A binder for this ferredoxin from Pseudomonadota had to solve a mixed chemical problem. The site is largely loop, with exposed hydrophobic side chains among charged groups and backbone atoms that need hydrogen-bonding partners. All structures and outcomes here were computed, and none came from an assay.

Target sequence: MSTLTIMPSGKTVEVEAGTNLLQAILDAGEKLISKCGGDAKCGACHLFLTGGRKGVSKMTPAENAKLDTLIGIGSKSRLACQMTLLGTEPVTVELLGALSG

Starting minibinder, 93 residues: SNFAVEAAREIARLIRSGTLKRIELRGPAPRGFSEEAFIEMALRELPNFRPIPTRINTKGEIVYSVISNDYKYAISFYLDKNGILTARAVRNQ

Co-folded model of the target and the binder:
Amino acid sequence: MSTLTIMPSGKTVEVEAGTNLLQAILDAGEKLISKCGGDAKCGACHLFLTGGRKGVSKMTPAENAKLDTLIGIGSKSRLACQMTLLGTEPVTVELLGALSG
Amino acid sequence: SNFAVEAAREIARLIRSGTLKRIELRGPAPRGFSEEAFIEMALRELPNFRPIPTRINTKGEIVYSVISNDYKYAISFYLDKNGILTARAVRNQ
């Protein structure tokens, strides 16, 4: 089980290890937009990973490149659809509304 | 003259007037521009914005960013190897 805290709402849920983070956020009743990556702007599931970096899967090169297309990114930026909860430590994320680059 | 301050002020003016959708400004980085200098400038010039931790992009540029507290605006400054600073700002949605 992984403890996931979703800010700014402060909602905390317990989620099975191996669960996709975007799915976990949606199942918790939070809103996070996901768009296809074709000609549309990718990165709608952009969020900040504010705690528990070792509780999620590592960023892939594809995720890293996609983040570079966004304005307002930082070292804590991740794409929720590319993240897997590992169950190794509690995870905290901050949702950014409908932000996309 | 300080391009970073001038760019931040122009972006802030466009936000106050309600006309900002997307802008790009380019100029020389001030001497000694750093994450600390960016944060100090951003707190002074962009008071409704929060600085976020610095990132190095895949081109090797240092990316300094702020987001507005209401998540409506994002601003990123890109410092390249030649000391050129590119400021980009967008209104989200």

Initially, the binder's R50 and R55 formed salt bridges with the target's E94 and D68, while its I52 and I67 rested against the target's F48. The binder's S65 and S76 hydrogen-bonded to the backbone of the target's I71–G74 loop. Each trial altered the baseline, meaning the best design so far.

## Trial 1: R50M/Y71K/A74Q

With R50M/Y71K/A74Q, the binder was predicted to hold the target far less firmly. No reliable pose emerged. Binder R50 and Y71 had both engaged target E94, and methionine could not preserve the salt bridge. Glutamine also put a larger, polar group where binder A74 had met target I71. Any of these changes could have been responsible.

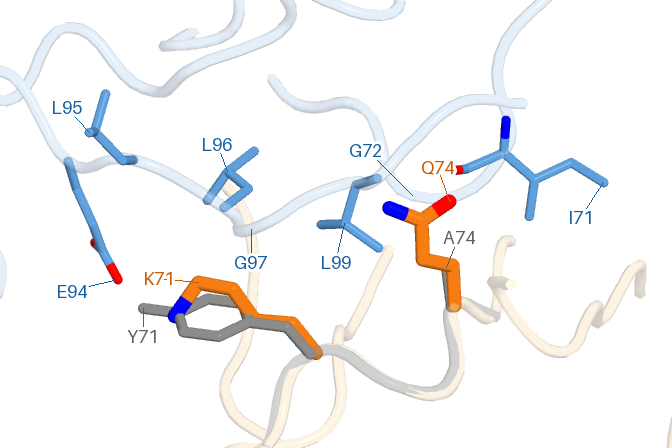
Y71K and A74Q overlaid on the earlier pose near target I71, E94 and L96, with old side chains gray, new ones orange and target residues blue. The close-ups each come from a single predicted structure, whose polar contacts are dashed; the discussion ignores those that don't recur across predictions.

## Trial 2: V63L/S76R/R88K

Compared with the baseline, V63L/S76R/R88K showed a large loss of predicted affinity, and its placement was uncertain. Binder V63 had only grazed target I73, while binder R88 had leaned on target I71. Binder S76 had hydrogen-bonded to the backbone of target G72, where a long arginine may not have fitted.

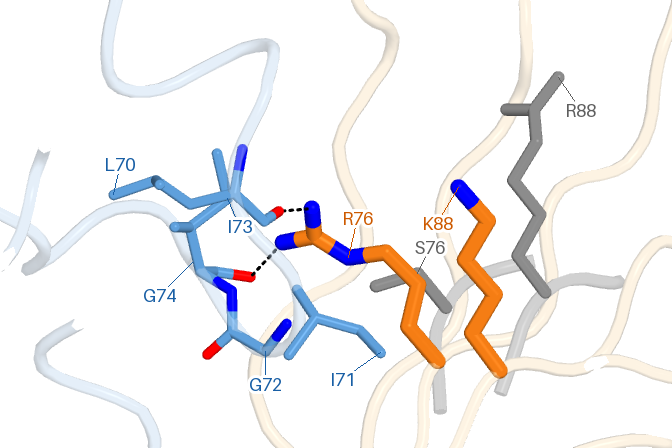
S76R and R88K beside target L70 through G74.

## Trial 3: N92S

The N92S variant bound tighter than the baseline in the prediction. Asparagine had touched target L99, whereas serine reached both A98 and L99, and binder A74 also gained contact with that leucine. The smaller side chain probably let the target's tail settle closer. N92S was carried forward.

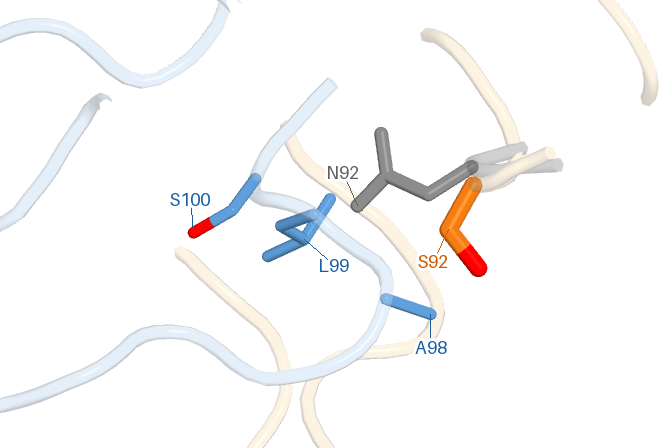
N92S beside target A98, L99 and S100.

## Trial 4: R50D/I52R/R55L

R50D/I52R/R55L greatly weakened the binder's computed hold, leaving no dependable pose. Aspartate put a negative charge where binder R50 had paired with target E94. Leucine could not reproduce binder R55's bonds to target N64 and D68, and arginine brought charge to binder I52's nonpolar contact with target F48 and I73. Each was a plausible cause.

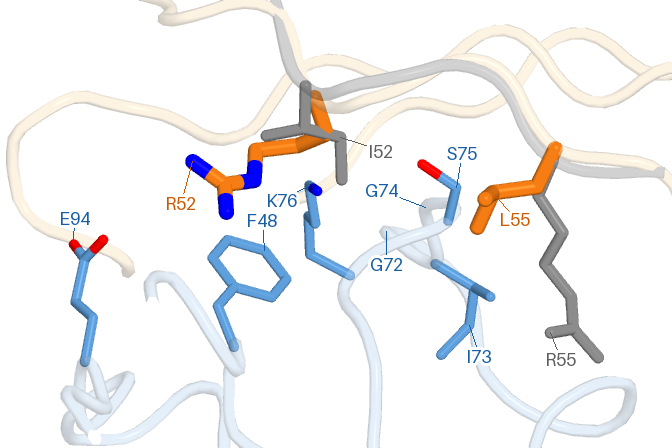
R55L and I52R overlaid on the earlier pose near target F48, I73 and G74.

## Trial 5: I52Y/S65D/I75V

Predicted affinity fell steeply with I52Y/S65D/I75V, and the complex could not be modelled with confidence. Tyrosine may have crowded binder I52's place against target F48, I73 and G74. Aspartate lacked the hydroxyl of binder S65, which had bonded to the backbone of target I73. Binder I75 had scarcely met the target.

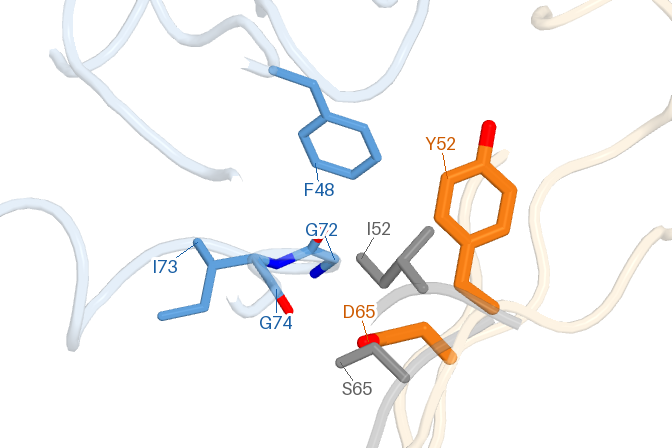
I52Y and S65D near target F48, G72, I73 and G74.

## Trial 6: V5I

The V5I variant and the baseline were predicted to bind about equally. Neither side chain, in the binder's first helix, made steady contact with the target, so the extra carbon apparently mattered little. V5 was retained.

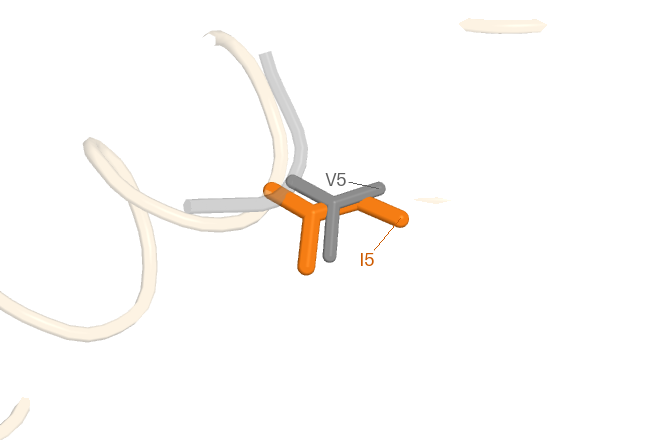
V5I, with no target residue close enough to draw.

## Trial 7: P53D/S65T/I75H

With P53D/S65T/I75H, the modelled hold was far weaker. Binder D53 gained a salt bridge with target K76, T65 kept serine's contacts, and H75 lost a marginal touch on target I71. However, binder T54 and S76 lost their hydrogen bonds to target S75 and G72, respectively. The new charge pair apparently could not offset the disturbance.

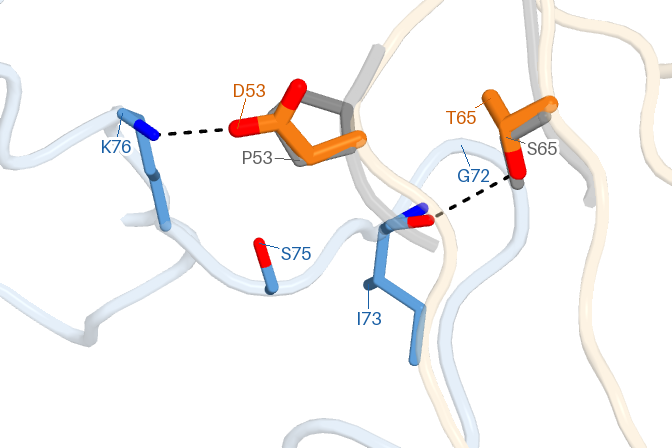
P53D and S65T near target G72, I73, S75 and K76.

## Trial 8: E10R/P53W/I62T

The binder carrying E10R/P53W/I62T gained predicted affinity over the baseline. Proline had packed against target K76; tryptophan spread across F48, T50, S75 and K76 while preserving the backbone hydrogen bond to S75. Binder positions 10 and 62 made no steady contact before or after. The broad aromatic ring was therefore the likeliest contributor, although it was not tested alone. All three replacements were kept.

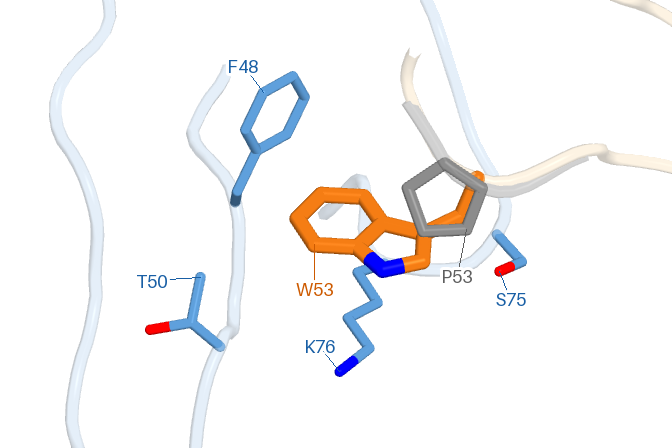
P53W beside target F48, T50, S75 and K76.

## Trial 9: E61R

The E61R variant was computed to bind far more weakly. Binder position 61 had no steady target contact in either form, so direct contacts did not explain this. Elsewhere, binder W53 lost contact with target T50 and S75, while binder T54 formed a backbone-to-backbone bond with S75 and binder R55 reached target L67. The charge reversal may have shifted the loop indirectly.

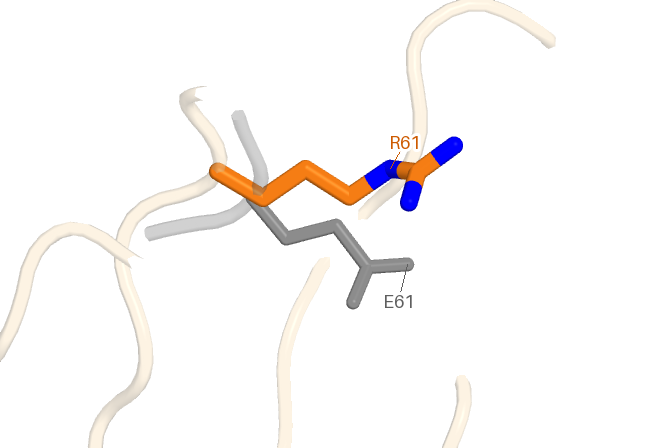
E61R, with no target residue within drawing range.

## Trial 10: S92N

With S92N, the binder was expected to hold the target less firmly. The restored asparagine touched target L99 but lost A98. This mirrored trial 3 and supported a preference for the smaller serine, which stayed.

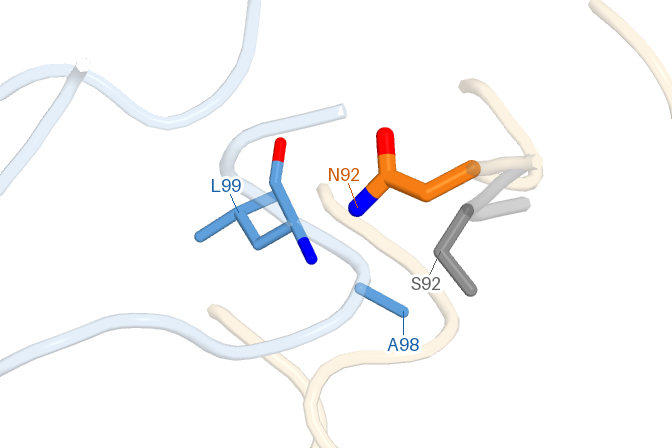
S92N beside target A98 and L99.

## Trial 11: W53D/R55H/I67Y

Relative to the baseline, W53D/R55H/I67Y lost much predicted affinity. Binder D53 bonded to target S75 and K76 but gave up tryptophan's packing. The shorter binder H55 still touched target I73 and G74 but no longer bonded to N64 or D68, and binder R50 lost its bridge to target E94. Binder Y67 added a hydrogen bond to the backbone of target G72, but the gains seemingly counted for less than the losses.

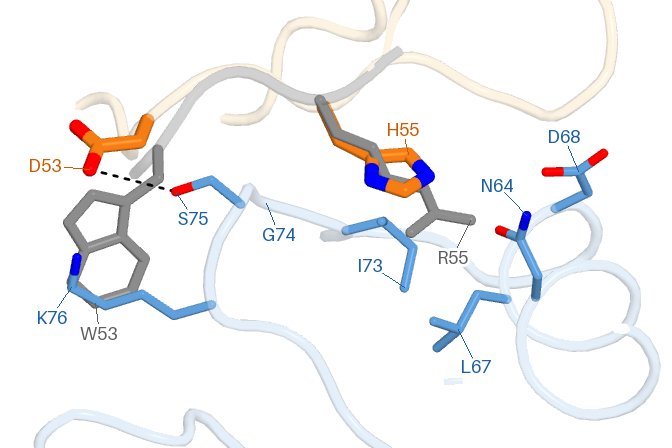
R55H and W53D near target N64, D68, S75 and K76.

## Trial 12: N57D/Y78H/V90K

The N57D/Y78H/V90K variant was modelled as the tighter binder. Binder K90 kept valine's packing on target I71 and added a hydrogen bond to the backbone of target L99, a combination suited to lysine's hydrocarbon stem and amino tip. Binder Q93 also gained a backbone bond with target A98, and binder S76 met target I71.

These gains may have outweighed binder D57's like charge near target D68 and the loss of binder Y78's faint contacts with target L70 and I71. No replacement was isolated, and all three entered the baseline.

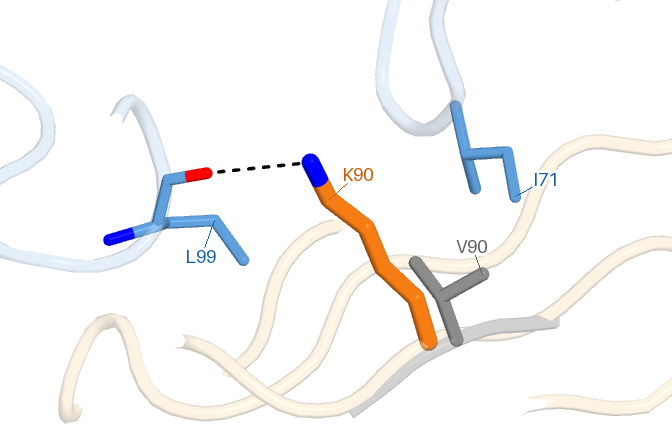
V90K beside target I71 and L99.

## Trial 13: K90P

K90P sharply loosened the predicted hold. Proline still touched target I71 but lost the bond to L99. Binder S92 also parted from target A98 and L99, and binder W53 from target T50. Proline lacks a backbone NH and may have distorted the strand, so the result did not reveal the worth of lysine's bond alone.

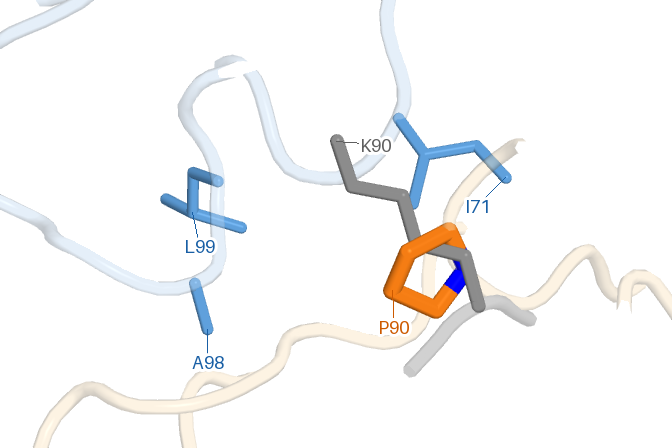
K90P near target I71, A98 and L99.

## Trial 14: Y71I/K72M/A89I

Y71I/K72M/A89I brought a large drop in computed affinity, with no trustworthy pose. Binder Y71 had hydrogen-bonded to target E94 and packed on E94 and L96, a dual role that isoleucine could not fill. Binder K72 and A89 had only brushed the target, but their replacements could also have contributed.

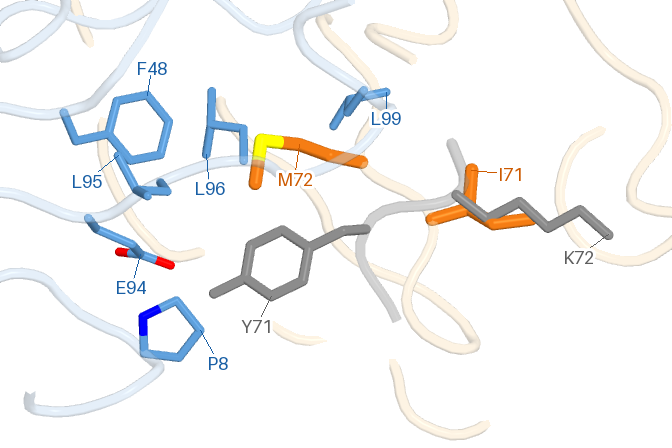
Y71I and K72M overlaid on the earlier pose near target E94, L96 and L99.

## Trial 15: R22K

Predicted binding was about the same for R22K and the baseline. Both side chains, on the binder's first strand, were positive and made only glancing contact with target I71. R22 remained.

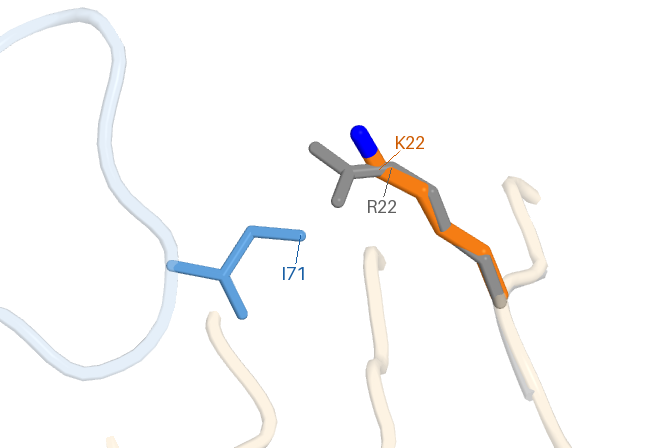
R22K near target I71.

## Trial 16: W53T/I67V/S76W

With W53T/I67V/S76W, the expected hold was far weaker and the pose was unresolved. Threonine and valine offered less surface where binder W53 and I67 had covered target F48. Tryptophan added bulk where binder S76 had fitted against target I71 and G72. Lost packing and crowding were both plausible.

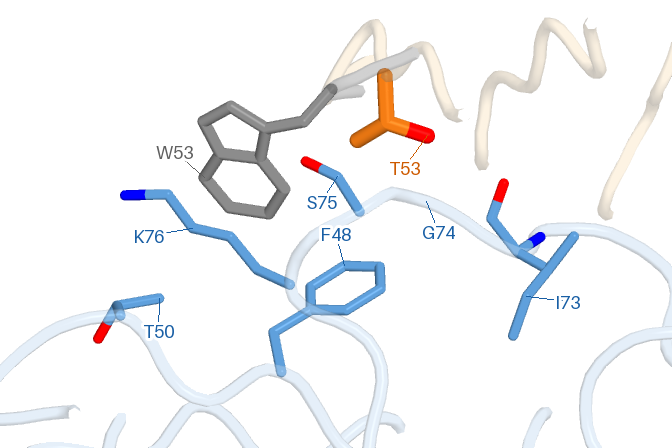
W53T overlaid on the earlier pose near target F48, T50, S75 and K76.

## The resulting design

The best design came from trial 12 and carried E10R/P53W/N57D/I62T/Y78H/V90K/N92S. It was predicted to bind far better than the start, with a confidently modelled interface.

Final sequence: SNFAVEAARRIARLIRSGTLKRIELRGPAPRGFSEEAFIEMALRELPNFRPIWTRIDTKGETVYSVISNDYKYAISFHLDKNGILTARAKRSQ

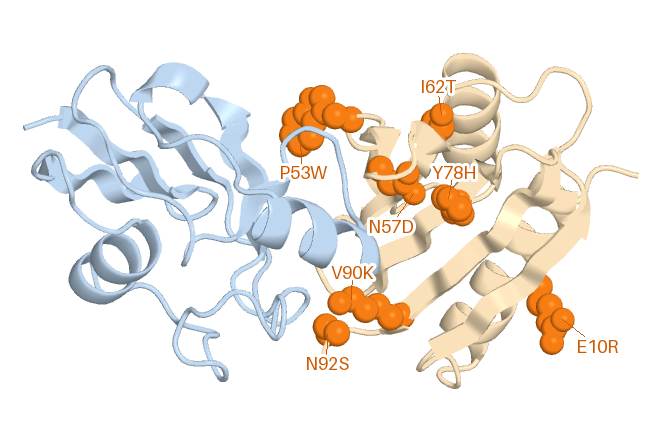
The final complex, with the target pale blue, the binder pale orange and side chains differing from the start as orange spheres.

## What the target wants

The predictions favored hydrophobic cover for target F48, supplied by binder I52, I67 and a broad aromatic at 53. Around it, they favored keeping binder R55 and T58 against target N64 and D68, and binder R50 and Y71 against target E94. Small hydroxyl side chains at binder 65 and 76 suited the backbone of target G72 and I73. Toward the target's tail, the best design used a small A74, a long K90 and a small S92.

The predictions disfavored variants that removed the interface arginines, put aspartate at binder 53 or placed bulk at 76, although these replacements always came in groups. The firmest evidence came from single replacements, which favored serine over asparagine at binder 92 and argued against proline at 90 and arginine at 61, even though that last position made no steady contact with the target.